A nanobody against a BON domain-containing protein from Planctomycetia

An arginine on a loop marks the edge of a mostly helical site on the target, a BON domain-containing protein from Planctomycetia. The helices present a nonpolar patch of isoleucine, alanine and valine, bordered by charged side chains.

Target sequence: MKSTSSHQLTTLSRKASMKADSRNEITRAAREVLSASSVRELRFLRVDGNTSHLELTGRVGSYYHKQLAQETIRQVARGMQMVNRVQVTA

Starting nanobody: QVQLVESGGGLVQAEGSLRLSCLVSGDDISFYLIGWYRQAPGKQREFVARIVFESLTTYADSVRGRFTISKDNSKKTLYLQMGSLQPEDTAVYYCRLLYANDYWGQGTQVTVSS

Computed backbone of the complex, before any changes:
């Protein structure tokens, strides 16, 4: 949006692209999804949210599971950037 | 262009039941994080229930066992079946969808008389 991107409100909204309450809700939902996953390796992964992104951490046995964890929560985390720091320790 | 419209609120006696509906309109909206919140007069808005993806449901402790959240993707509608209603359930109930943005409905009033 030209007027939005060129207006001073665009600069202010860049500092808080999503409200804290919304980020907390997304973080909780992502945790619930992983803990309820039918895939055992995903259930013990951690999800933490901050003002800039949703961070995924923990350990899995394959790169396949690392990617699966990210894809599993992607659609509930659409409003946040994601950082996948899951370690592969096969 | 996403709109959420709640309905089904009203006045009901204690121990009664109500079913709330939330119709979601908008293009190609995924219902992957959708739920209900409520706000009683003079109180902060509080979580009631949510559905993540198709069937992962979570409830506030105060309503667990009495309320049931469900959805019908084909009708683009979220439901809240409220049973064993108590005066403490009196509040404005809001539908909330988190899909790229945070969307709220206008609310529907539920009043439970003793």
């Amino acid at each position: 949006m030209k007027s939005t991107s060129s207006h001073q409100l665009t600069t202010l909204s860049r500092k808080a692209s999503m409200k804290a309450d919304s980020r907390n809700e997304i973080t909780r939902a992502a945790r619930e999804v992983l803990s309820a996953s039918s895939v055992r390796e995903l259930r013990f992964l951690r999800v933490d949210g901050n003002t800039s992104h949703l961070e995924l951490t923990g350990r899995v046995g394959s790169y396949y599971h690392k990617q699966l964890a990210q894809e599993t929560i992607r659609q509930v985390a659409r409003g946040m950037q994601m950082v996948n720091r899951v370690q592969v320790t096969a | 262009q996403v709109q959420l419209v709640e309905s089904g609120g009203g006045l009901v006696q204690a121990e009664g039941s109500l079913r709330l509906s939330c119709l979601v309109s908008g293009d190609d909206i995924s219902f992957y994080l959708i739920g209900w919140y409520r706000q009683a007069p003079g109180k902060q808005r509080e979580f009631v229930a949510r559905i993540v993806f198709e069937s992962l449901t979570t409830y506030a402790d105060s309503v667990r066992g009495r309320f049931t959240i469900s959805k019908d993707n084909s009708k683009k509608t979220l439901y809240l079946q409220m049973g064993s209603l108590q005066p403490e359930d009196t509040a404005v109930y809001y539908c909330r969808l988190l899909y790229a943005n945070d969307y709220w409905g206008q609310g529907t009033q539920v009043t439970v008389s003793s």

Every structure and outcome here is a computational prediction, and none was measured at the bench. Numbering runs sequentially along each chain and follows no antibody scheme.

In the starting design, binder L33 in CDR1 and V52, F53 and L56 in CDR2 covered target I26, A29, V33, A36 and V76. Binder R50 and R96 paired with the acidic border, and framework Y37 hydrogen-bonded to target E25. Each mutant was built on the running best, initially this design, and compared with it.

The first mutant combined R50H and F53T in CDR2. Binder R50 had formed salt bridges with target E25 and E32, close to the like-charged R28, while F53 had rested on target V33, Q75 and V76. The modelled interaction became much weaker, and no reliable pose emerged. Histidine probably could not sustain the salt bridges and threonine offered less nonpolar surface, but their effects could not be separated.

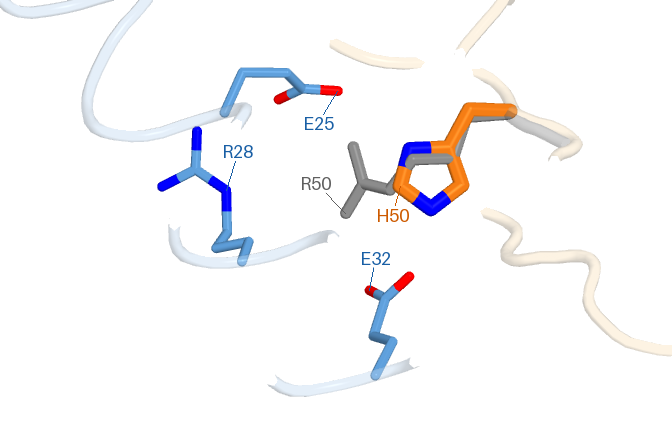
R50H laid onto the earlier pose near target E25, R28 and E32, with the old side chain gray, the new one orange and target residues blue. Here and below, any dashes link polar atoms that lie close in one sampled model; the discussion ignores those that don't recur across predictions.

L33F replaced the CDR1 leucine that lay against target I26 and A29. This greatly weakened the modelled interaction. The binder could not be placed with confidence, perhaps because a rigid ring was too bulky so close to the helix.

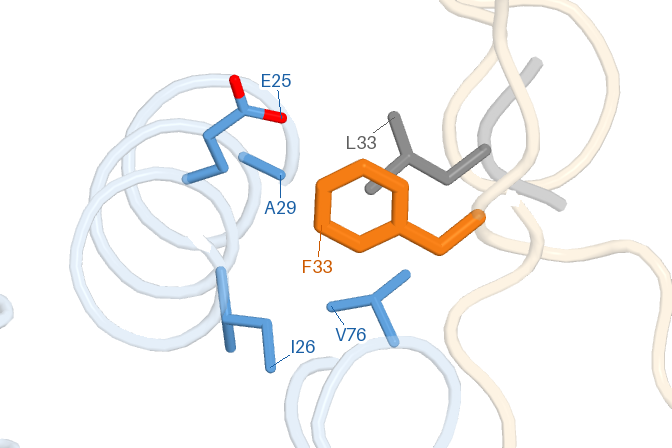
L33F beside target E25, I26, A29 and V76.

D102H changed a CDR3 aspartate that touched and hydrogen-bonded to target S22 while sitting near the like-charged D21. A far weaker modelled interaction followed, with no dependable pose. The aspartate's hydrogen bond may have been worth more than any relief from charge repulsion.

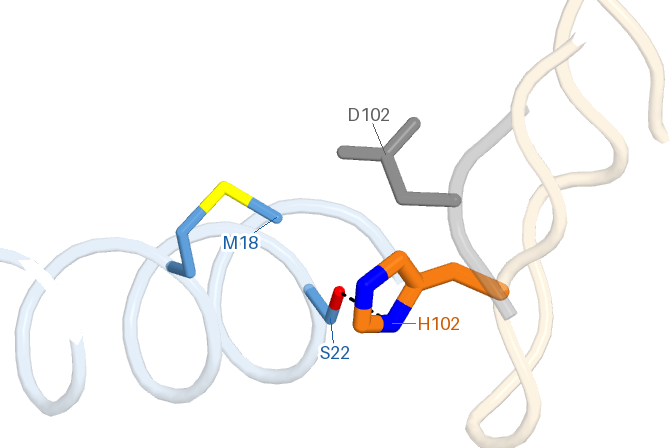
D102H beside target M18 and S22.

F53L and L56N came together in CDR2, where F53 had contacted target V33, Q75 and V76, and L56 had covered target E32, V33 and A36. The modelled interaction was about the same, so the starting design remained the running best. Binder L53 kept the ring's partners, whereas N56 only grazed its own. Either both replacements mattered little or their effects offset each other.

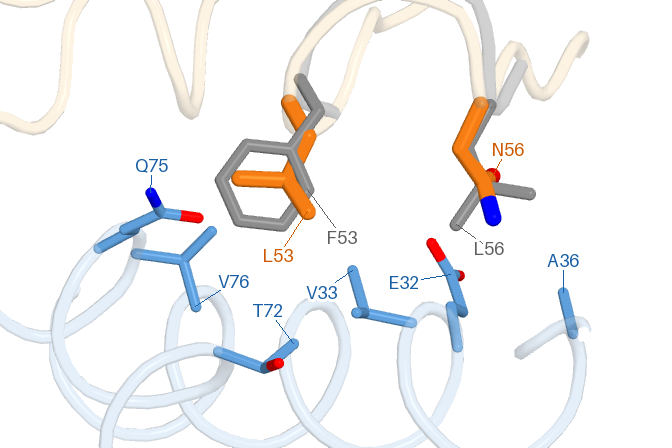
F53L and L56N with target E32, V33, A36, Q75 and V76.

Another mutant paired Y32I in CDR1 with T58I in CDR2. The tyrosine had leaned on target Q75, and the threonine had touched and hydrogen-bonded to target E32. The modelled interaction weakened sharply. With no trustworthy pose to inspect, the loss could not be assigned to the missing ring, the missing hydrogen bond or the added bulk at position 58.

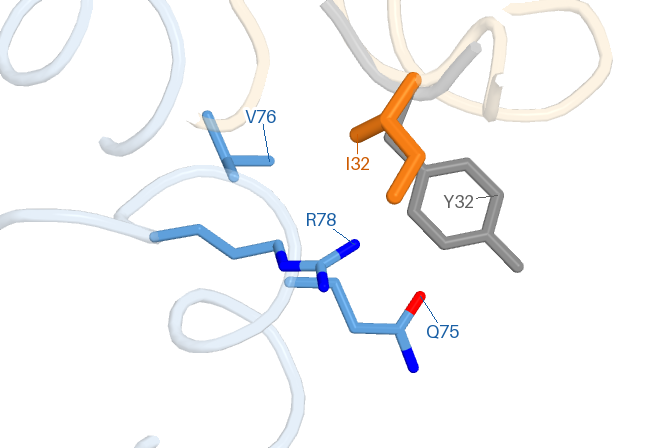
Y32I near target Q75, V76 and R78.

Y99N replaced a CDR3 tyrosine that lay against R78, the target's loop arginine. The modelled interaction grew stronger, and this mutant became the running best. Binder N99 only brushed target R78 and G79, but contacts appeared elsewhere: binder S30 hydrogen-bonded to R78, and binder R96 and L98 reached target E25 and I26, respectively. Removing the ring may have let the neighbouring binder surface settle closer.

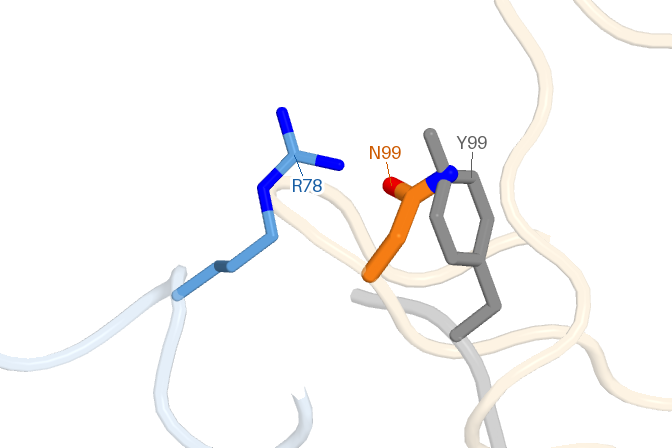
Y99N beside target R78.

On that background, F53L was tried alone, again replacing the ring that met target V33, Q75 and V76. It strengthened the modelled interaction and joined Y99N in the running best. Binder L53 kept both valines and gave up Q75, suggesting that a compact aliphatic side chain suited this patch. L56N might have masked that benefit earlier, although the background also differed.

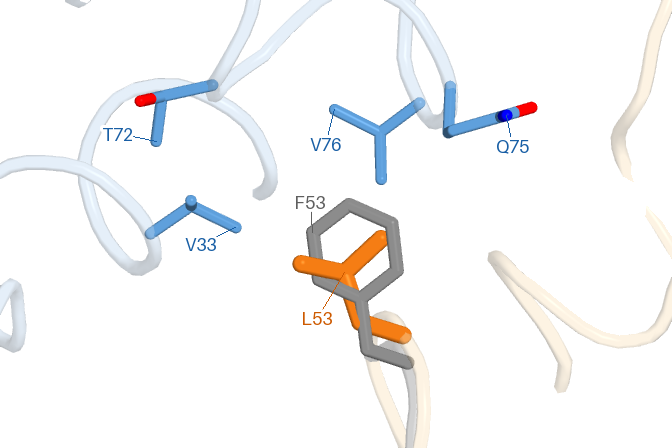
F53L with target V33, T72, Q75 and V76.

L33T altered the binder leucine that now touched target E25, I26 and A29. The modelled interaction came out much weaker. Binder T33 made only glancing contact with target A29 and V76, while target Q75 lost binder Y32 and gained L53. Threonine was probably too short and polar to fill the leucine's place.

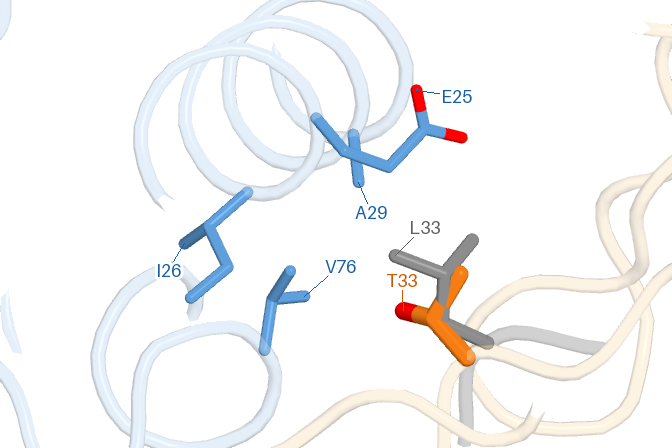
L33T among target E25, I26, A29 and V76.

T58V in CDR2 was combined with A100E in CDR3. Binder T58 had rested on target E32 and hydrogen-bonded to it, while A100 had scarcely reached target M18, R78 and G79. The pair gave a stronger modelled interaction, and both replacements entered the running best. Binder V58 still touched E32, without the hydrogen bond, and E100 lay against R78 in a salt bridge. The new charge pair was a plausible contributor, but neither replacement was tested alone.

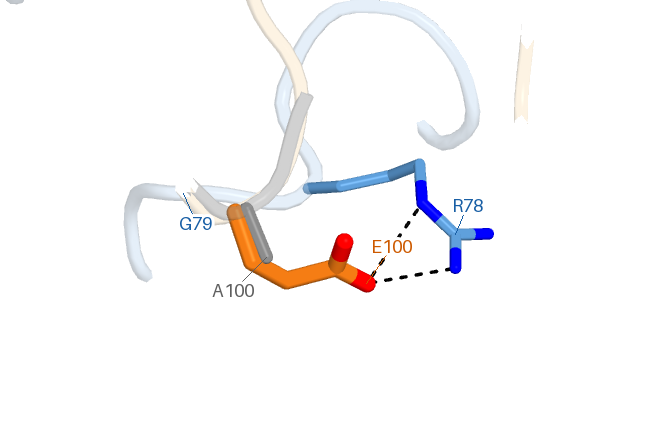
A100E beside target R78 and G79.

S30W and R50Y replaced a CDR1 serine touching target R78 and the CDR2 arginine bridging target E25 and E32. The modelled interaction was far weaker, and the binder's placement became uncertain. Both mutants lacking R50 had now fared badly, consistent with a need for positive charge between the glutamates, though each carried a second replacement.

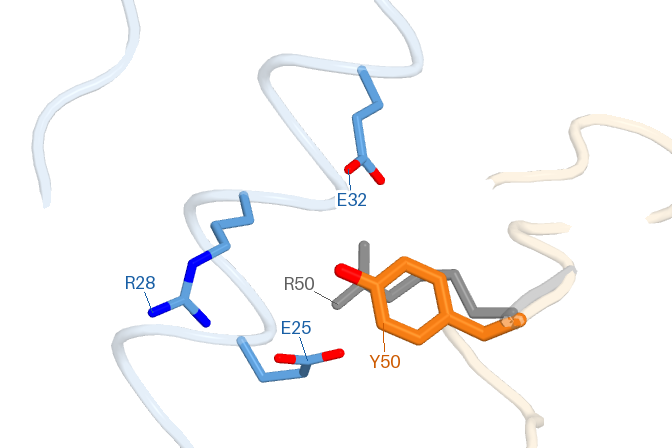
R50Y laid onto the earlier pose near target E25, R28 and E32.

V52Y and L53F enlarged adjacent CDR2 residues. The valine had contacted target A29, V33 and V76, and the leucine V33 and V76. Together they weakened the modelled interaction greatly. Binder Y52 kept its partners and added a hydrogen bond to target E32, F53 regained target Q75, and binder L56 lost E32. These contacts did not readily explain so large a loss. Restoring F53 undid an earlier gain, and neighbouring rings may also have crowded the loop.

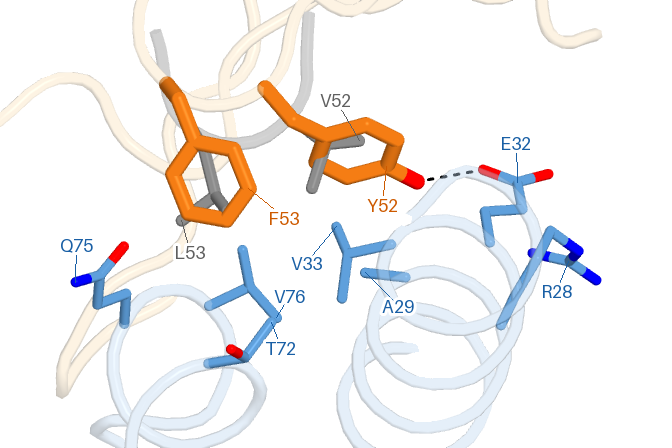
V52Y and L53F with target A29, E32, V33, Q75 and V76.

L33V shortened the binder leucine resting on target I26 and A29. The result was a much weaker modelled interaction. The valine retained A29 but no longer reached I26, suggesting that nonpolar character was insufficient without leucine's length.

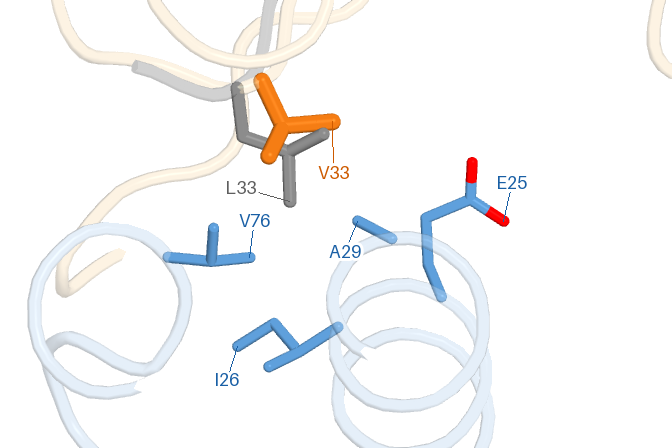
L33V beside target E25, I26, A29 and V76.

S30Q lengthened the CDR1 serine in contact with target R78. The modelled interaction was essentially unchanged, and the running best kept its serine. Binder Q30 only skimmed R78, so close contact from this position was probably dispensable.

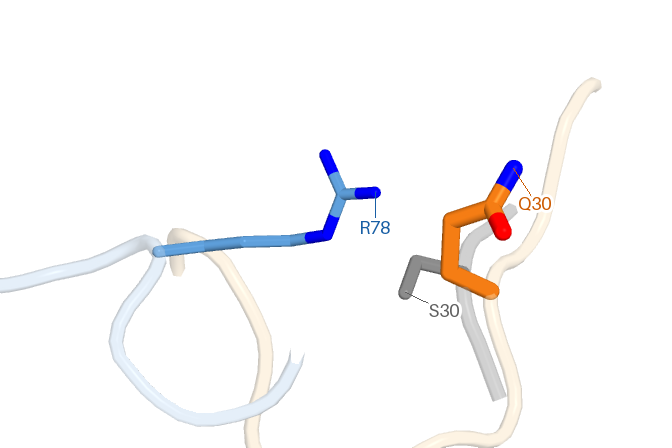
S30Q near target R78.

L33D put a carboxylate where the binder's leucine had met target I26 and A29. The modelled interaction became far weaker, leaving no credible pose. Burying a negative charge against nonpolar residues, with target E25 nearby, was likely costly.

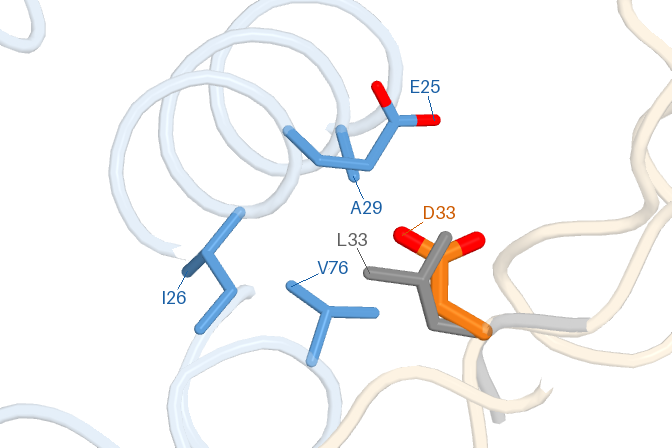
L33D laid onto the earlier pose beside target E25, I26, A29 and V76.

Y32S and L33F changed CDR1 neighbours, the tyrosine on target Q75 and the leucine on target I26 and A29. This mutant showed a much weaker modelled interaction and could not be positioned reliably. L33F alone had done similar damage to the starting design, so it might have accounted for the loss, leaving the effect of Y32S unknown.

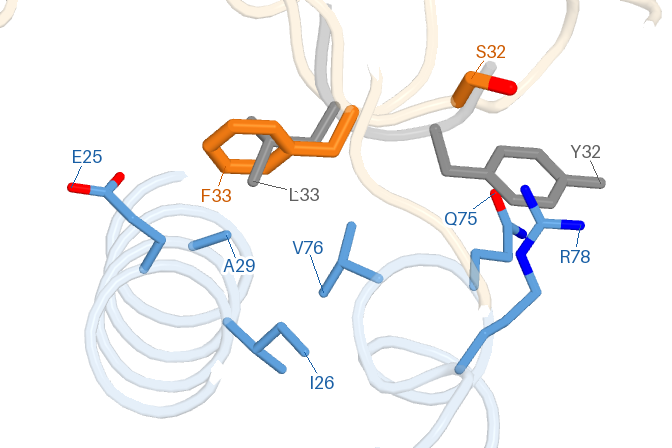
Y32S and L33F with target E25, I26, A29, Q75, V76 and R78.

L98I and E100F were paired in CDR3. Binder L98 had touched target S22, E25 and I26, and E100 had formed the salt bridge with target R78. The modelled interaction held about level, and neither replacement was kept. Binder I98 retained E25 and I26, F100 lay against R78, and binder R96 lost its contact with E25. An aromatic ring against arginine may have substituted for the charge pair, or the salt bridge may never have contributed much.

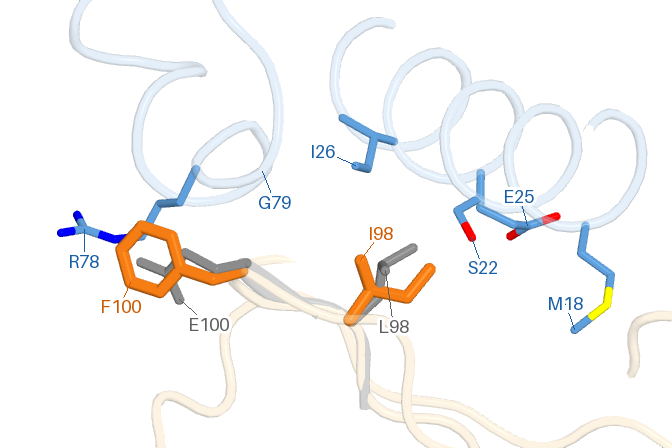
L98I and E100F with target M18, S22, E25, I26, R78 and G79.

The best design overall carried F53L, T58V, Y99N and A100E. Its modelled interaction was far stronger than that of the starting design, and its interface was predicted with moderate confidence.

Final nanobody: QVQLVESGGGLVQAEGSLRLSCLVSGDDISFYLIGWYRQAPGKQREFVARIVLESLTVYADSVRGRFTISKDNSKKTLYLQMGSLQPEDTAVYYCRLLNENDYWGQGTQVTVSS

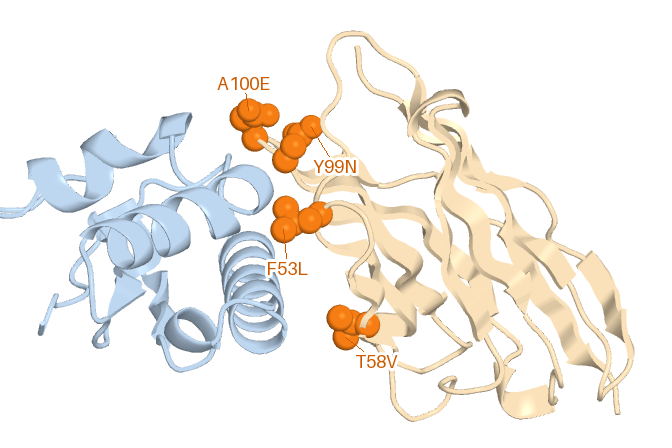
The whole final complex, with the target pale blue, the binder pale orange and the side chains that differ from the start as orange spheres.

Against this target, the predictions favored closely fitted aliphatic side chains over the nonpolar patch. The clearest case was leucine at binder position 33, on target I26 and A29. In CDR2, leucine was preferred to phenylalanine at position 53, against target V33 and V76, with binder V52 and L56 completing the cover.

Along the acidic border, the favored design retained binder R50 between target E25 and E32, and binder D102 on target S22. It also kept binder Y32 on target Q75, though the evidence for R50 and Y32 came only from paired replacements. Binder Y37 and R96 made polar contacts but were never varied, and valine served at position 58 without a hydrogen bond. Near target R78, the predictions favored asparagine over tyrosine at binder position 99 and accommodated glutamate or phenylalanine at 100, each alongside another replacement.

The predictions argued against aromatic, shorter or charged side chains at binder position 33, adjacent rings at 52 and 53, histidine at 102, and the tested combinations that removed R50 or Y32.